# Shaping a minibinder for a plasmid replication, integration and excision activator

Target, from Actinomycetes (possibly one domain of the protein): MALKDMWIPTDFAAVFPQGLMLVGNIEPDEEFSSDRNAPKRQKIDMDRDGNGSRKRMWKATVMDPAGAGKGAKNTGLDITFVSDVVPVPSADEVMPGFRPIQLEGLMLKPRVVGNGEFKSIGFYIRATGIVGDNSGAKVNEPAARKAA

Starting minibinder, 78 residues: NEEAKELIELSEIMISDVENGKVKNNATYPPFKGSRPIFNPPSEDDSEEETEKKKKRVLRLLRLFKSKIKEYLKKESQ

Here is the predicted structure of the unmutated complex.
Amino acid sequence: MALKDMWIPTDFAAVFPQGLMLVGNIEPDEEFSSDRNAPKRQKIDMDRDGNGSRKRMWKATVMDPAGAGKGAKNTGLDITFVSDVVPVPSADEVMPGFRPIQLEGLMLKPRVVGNGEFKSIGFYIRATGIVGDNSGAKVNEPAARKAA
Amino acid sequence: NEEAKELIELSEIMISDVENGKVKNNATYPPFKGSRPIFNPPSEDDSEEETEKKKKRVLRLLRLFKSKIKEYLKKESQ
């Protein structure tokens, strides 16, 4: 058994002590298809062996303010949300397209990255929601009924 | 199973490097899917106070993950 299903619950503040900045919007994480006519299907957290939460997957790009050191290039981090309802950030944008968030249910999956003498440990990042997100509890309230 | 053993070995190397003041063996995720230093490791531009805070955090996280990967291996071998 490989490590492909080894998601380790990890304390958010320990990994991201200065929080995270959400860049842009959270979007459905869709299955790749080379056929442009194929229906777009949102990924579900379930492998071929039936393991997983069976919840919808959403993708987002974030920036870690603590990683903005001198000489460092910060191109952002890709994270996946595993939730039946798209997470809704509660904080206002601090700049156009940037808003602070904290993740609920943070999980990291380690993997080997690089080659030869430059092998290292990388991580895939998942979360189950955003701290302060009450959208699931108020699905029938005005916010849930508003169209784009 | 083989990747888990390799991850344990890499974590041991990284822990030793951090303990000995070598900051370049930090974990990153693949460059083409977005990358940054994981756990915000010490850099050469940090003050001594900042370096110590970052070292403690990185060591705590690396040791946690090493332990969790070892637990995973034991469960899979049963």

The site included a hydrophobic surface, formed by target I8, V15, F16, L108, P110, V112, I121 and F123, and the charged target residues D64 and K119. The binder met it with two helices and the long loop between them. All structures and binding effects described here were computed, and none were measured. Below, residues and positions belong to the binder unless labelled as the target's.

## Round 1: M to S at position 14, E to Q at 76

These substitutions brought a large predicted impairment of binding, and the variant could not be placed reliably. M14 in helix 1 had rested against target I121, and E76 in helix 2 against target M1. Small, polar serine may have left hydrophobic surface uncovered.

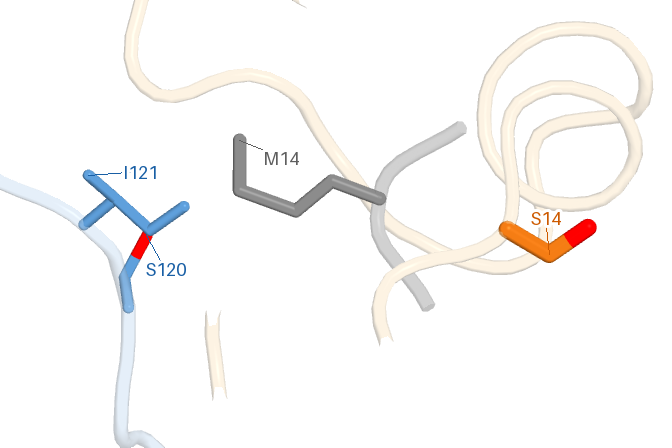
M (gray) to S (orange) at position 14, overlaid on the earlier pose, with target S120 and I121 in blue. Throughout, dashed lines are the polar contacts of just the one model drawn; some don't hold up in repeat predictions, and the text doesn't count them.

## Round 2: Y to L at position 29, R to H at 57

When this pair entered the running best, predicted binding held steady. Loop position 29 gave up only a marginal contact with target V113. In helix 2, H57 preserved the packing against target P17 and hydrogen-bonded to the backbone of target A14.

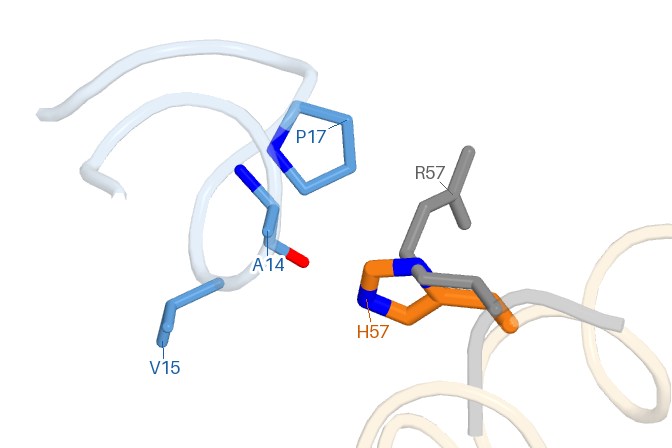
R to H at position 57, with target A14, V15 and P17.

## Round 3: E to N at position 3, R to K at 57, I to V at 69

After these substitutions, the binder was expected to bind more loosely. E3 had hydrogen-bonded to the backbone of target V112, R57 had met target P17, and I69 had touched target M6 and P110. Shorter replacements perhaps lacked the reach, though no dependable structure confirmed this.

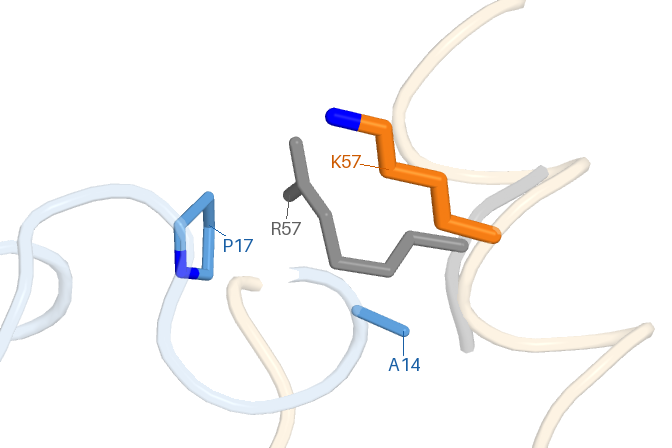
R to K at position 57, with target A14 and P17.

## Round 4: E to D at position 3, L to M at 7, N to S at 40

The predicted advantage went to the running best, and the variant's placement was uncertain. L7 had nestled among target L3, P110, R111, V112 and I121, whereas N40 only grazed the target. Flexible methionine or shorter aspartate might have unsettled helix 1.

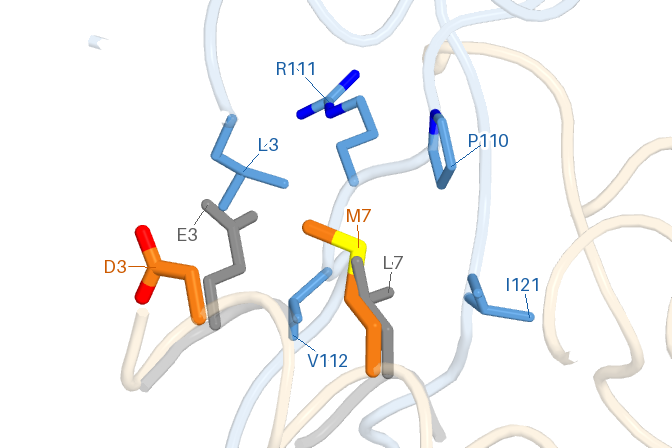
L to M at position 7 and E to D at 3, with target P110, V112 and I121.

## Round 5: L to A at position 61, K to R at 68, E to R at 76

With these helix 2 substitutions, the target was predicted to be held more weakly. L61 had covered target A14 and V15, and K68 had lain against target I8. Alanine plausibly sacrificed packing, but the new contacts remained unresolved.

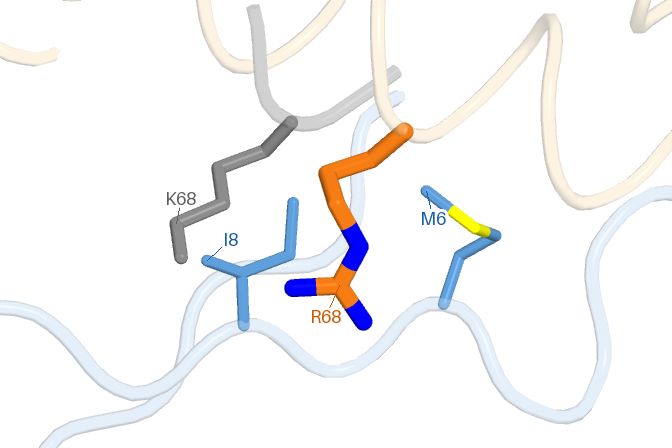
K to R at position 68, with target M6 and I8.

## Round 6: E to L at position 3, L to F at 61

This pair impaired modelled binding and left no trustworthy pose. Leucine's side chain could not reproduce E3's hydrogen bond, and phenylalanine may have crowded target A14 and V15.

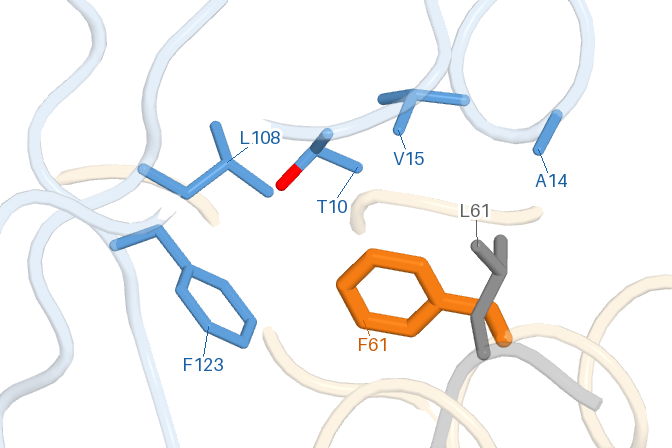
L to F at position 61, with target A14, V15 and F123.

## Round 7: L to A at position 7, L to M at 10, R to V at 36

When these were introduced, predicted binding declined, with no clear binding geometry. Alanine removed most of L7's packing surface, and valine could not replace R36's salt bridge to target D64. Either could have mattered, as could altering L10 against target V112, K119 and I121.

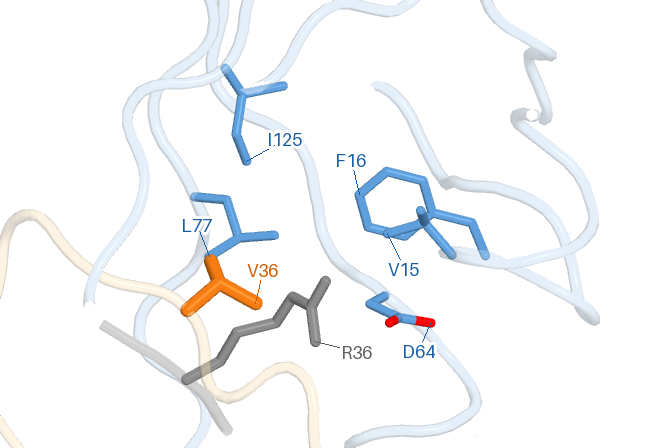
R to V at position 36, overlaid on the earlier pose, with target F16, D64 and L77.

## Round 8: E to K at position 3, D to W at 45

After this pair, looser binding was expected. Lysine reversed a charge near target R111, possibly causing repulsion, while loop residue D45 had merely brushed target K70. The complex was too uncertain to reveal the cause.

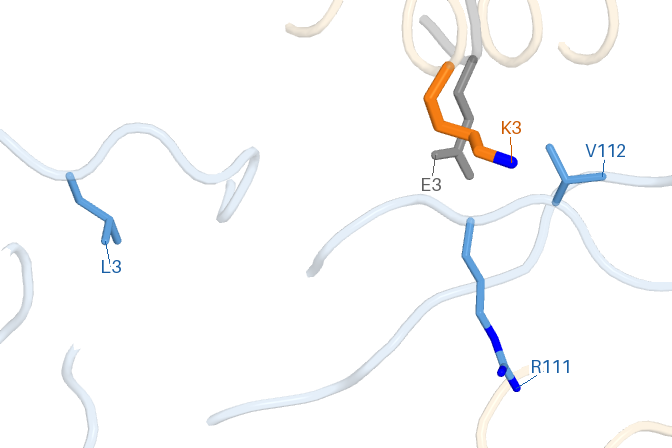
E to K at position 3, with target L3, R111 and V112.

## Round 9: P to R at position 31, P to E at 37

The predicted advantage went to the variant, which became the running best. Neither loop proline had consistently touched the target. In a shifted pose, R31 hydrogen-bonded to the backbone of target E117 and K119, and E37 took over from R36 against target L77. S35 also gained a hydrogen bond to the backbone of target I121. Proline restricts backbone geometry, so the substitutions may have freed the loop to fit.

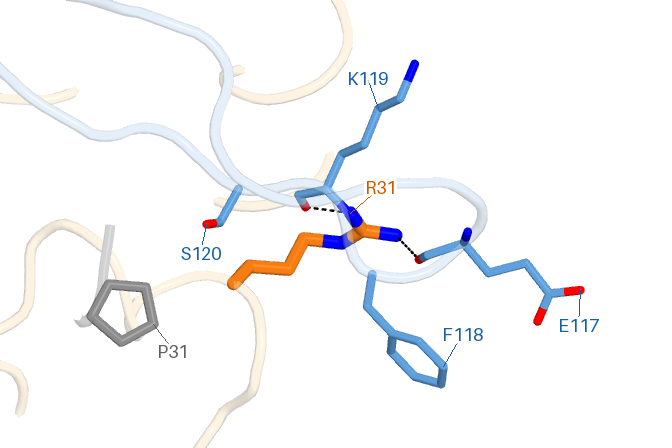
P to R at position 31, with the old binder overlaid on the new pose beside target E117 and K119.

## Round 10: A to L at position 4, K to I at 33, S to N at 43

With these substitutions, the target was predicted to be held about equally tightly, and none was retained. L4 reached target M6, but I33 made no lasting contact and N43 only skimmed target K70.

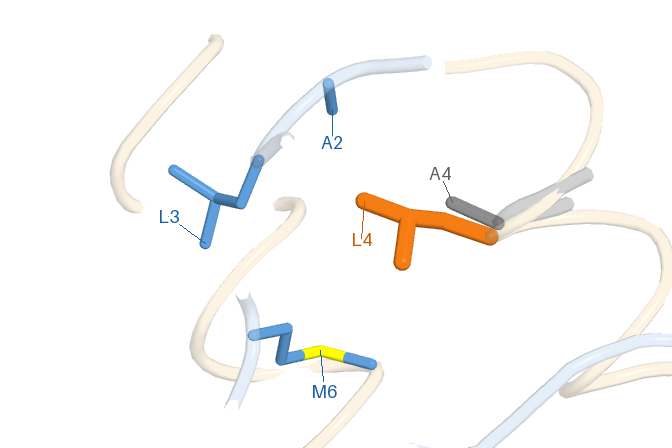
A to L at position 4, with target L3 and M6.

## Round 11: E to W at position 3, F to W at 39

The two tryptophans had essentially no net effect on computed binding. Position 3 lost its hydrogen bond to target V112. W39 still touched target F123 and bonded to the backbone of target I121, while S35 lost its own bond there. Gains and losses may have cancelled.

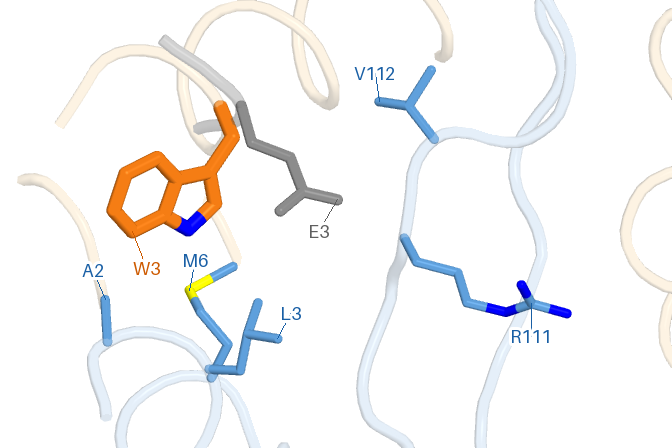
E to W at position 3, with target L3, M6 and V112.

## Round 12: E to Q at position 3, M to Y at 14, R to L at 57

When these entered the running best, modelled binding declined. Y14 added a hydrogen bond to the backbone of target I121. That apparently could not offset the bonds lost from E3 to target V112, from R57 to target A14 and V15, and from R31 to target E117 and K119.

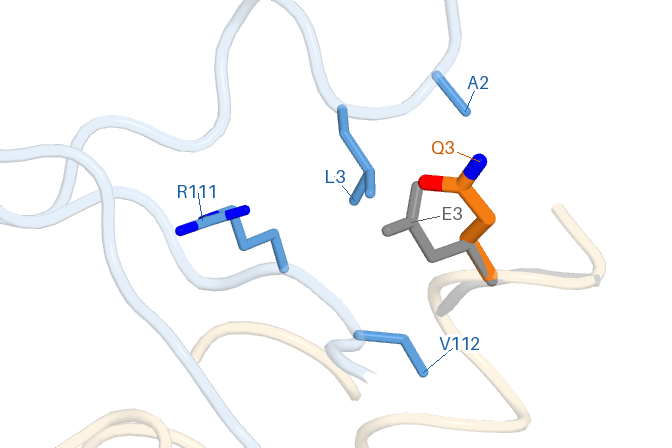
E to Q at position 3, with target L3 and V112.

## Round 13: P to E at position 30, G to A at 34

After these loop substitutions, the binder was expected to bind much as before. Position 30 let go of target F118 and position 34 stayed marginal, while a new backbone hydrogen bond from R31 to target S120 perhaps compensated.

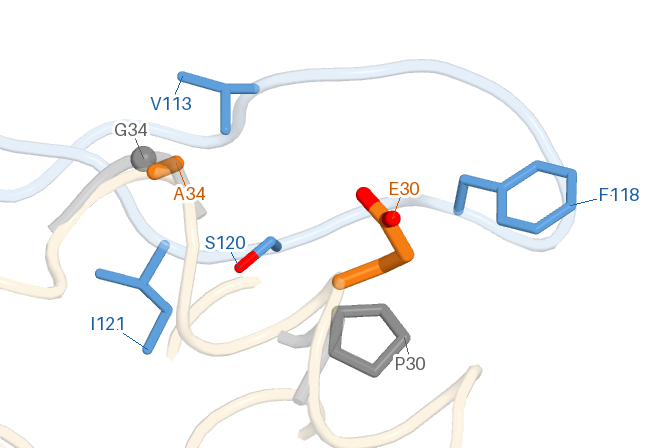
G to A at position 34 and P to E at 30, with target V113, F118 and I121.

## Round 14: S to T at position 11, N to K at 40, L to F at 64

The variant held a large predicted advantage and became the running best. Where N40 had only grazed target A66, K40 packed against it, formed a salt bridge with target D64 and hydrogen-bonded to the backbone of target V15. In helix 2, the larger F64 reached target I8 and T10, which leucine had not engaged. T11, like serine, scarcely met target I121.

G34 and S35 also gained backbone hydrogen bonds to target S120 and I121, respectively. Charge pairing and aromatic packing both plausibly helped, but no substitution was tested alone.

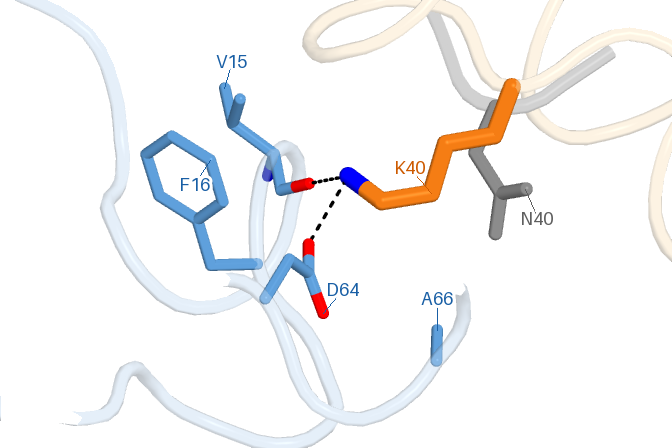
N to K at position 40, with target V15, D64 and A66.

## Round 15: K to I at position 33, I to V at 38, S to N at 43

With these substitutions, the target was predicted to be held far more weakly. Unlike lysine, I33 packed against the target's strands and paired with the backbone of target F123. However, position 38 left target V15, F16, L108 and F123 for target L77, and G34 and S35 lost their hydrogen bonds. The loop seemingly traded its arrangement for a poorer one.

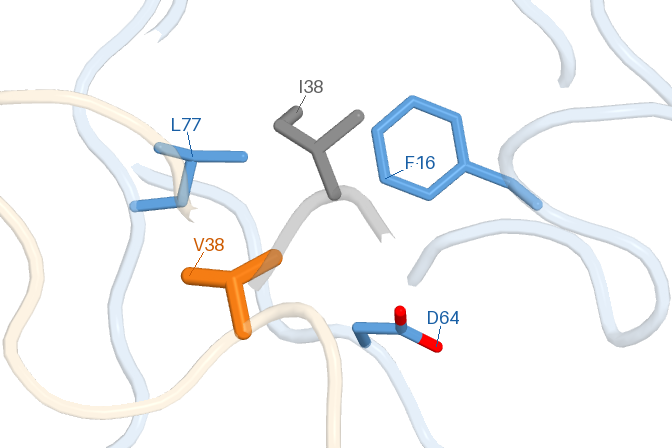
I to V at position 38, with the old binder overlaid on the new pose beside target F16 and L77.

## Round 16: E to D at position 6, F to Q at 64

This pair sharply impaired predicted binding. D6 kept the salt bridge to target K119 but lost glutamate's packing on target V112 and K119. Polar Q64 left target I8 and T10, and the backbone bonds of G34 and S35 disappeared. Preserving charge was apparently not enough.

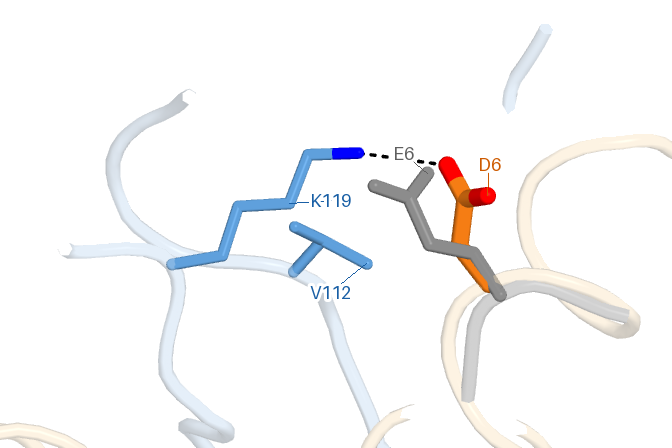
E to D at position 6, with target V112 and K119.

## Round 17: A to L at position 4, K to I at 33

When this pair was introduced, computed binding declined steeply. L4 met target L3 and M6, and I33 again paired with target F123. But the pose shifted, separating L7 from target I121 and breaking the backbone bonds of G34 and S35. Both substitutions had been tolerated in round 10, suggesting that their cost depended on the surrounding sequence.

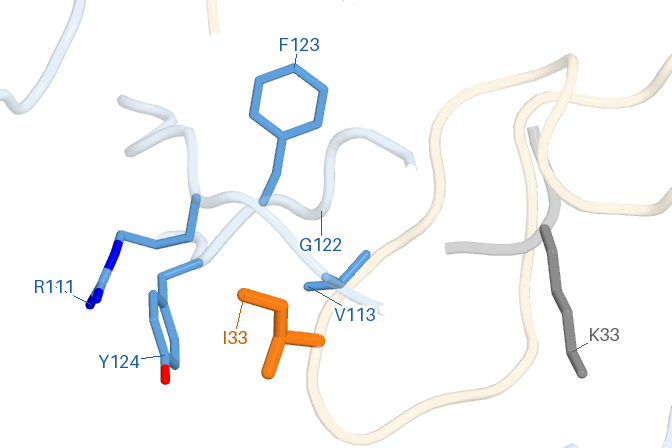
K to I at position 33, with the old binder overlaid on the new pose beside target V113 and F123.

## Round 18: A to L at position 4, I to V at 38

After these substitutions, the binder was expected to bind more loosely. L4 packed against target M6, but the smaller V38 no longer reached target F16, and G34 lost its bond to target S120. Isoleucine probably filled this hydrophobic patch better.

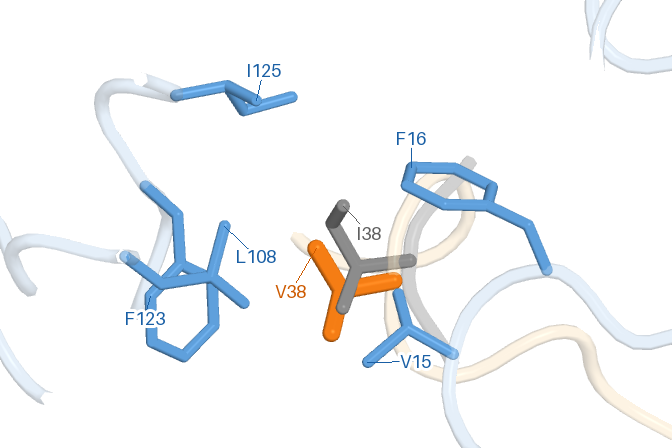
I to V at position 38, with target V15, F16, L108 and F123.

## The best design and what this target wants

Round 14 gave the best design, predicted to bind far better than the start. It carried R31 and E37 from round 9, plus T11, K40 and F64.

Final sequence: NEEAKELIELTEIMISDVENGKVKNNATYPRFKGSREIFKPPSEDDSEEETEKKKKRVLRLLRFFKSKIKEYLKKESQ

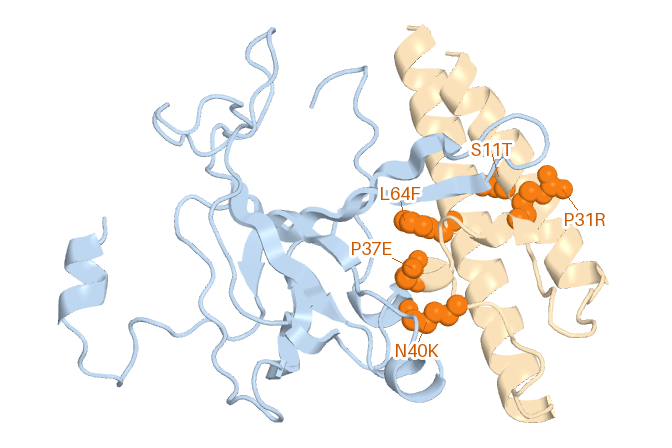
The final complex, with the target pale blue, the binder pale orange and side chains differing from the start as orange spheres.

The predictions favored broad hydrophobic coverage. In helix 1, L7, L10 and M14 gathered around target I121. In helix 2, L61 met target A14, aromatic F64 and F65 covered target I8, and I69 and Y72 covered target M6. In the loop, I38 lay against target V15, F16, L108 and F123, with an aromatic residue beside it at 39.

They also favored long polar side chains: E3 for the backbone of target V112, E6 for target K119, K40 for target D64, and a hydrogen-bond donor at 57 for the backbone of target A14. The preferred loop lacked prolines at 31 and 37 and bonded through G34 and S35 to target S120 and I121.

The predictions generally disfavored shortening interface side chains and, in the best design, isoleucine at 33, whose added contacts came with the loss of established ones. Because substitutions always came in groups, each single-position preference remained an inference.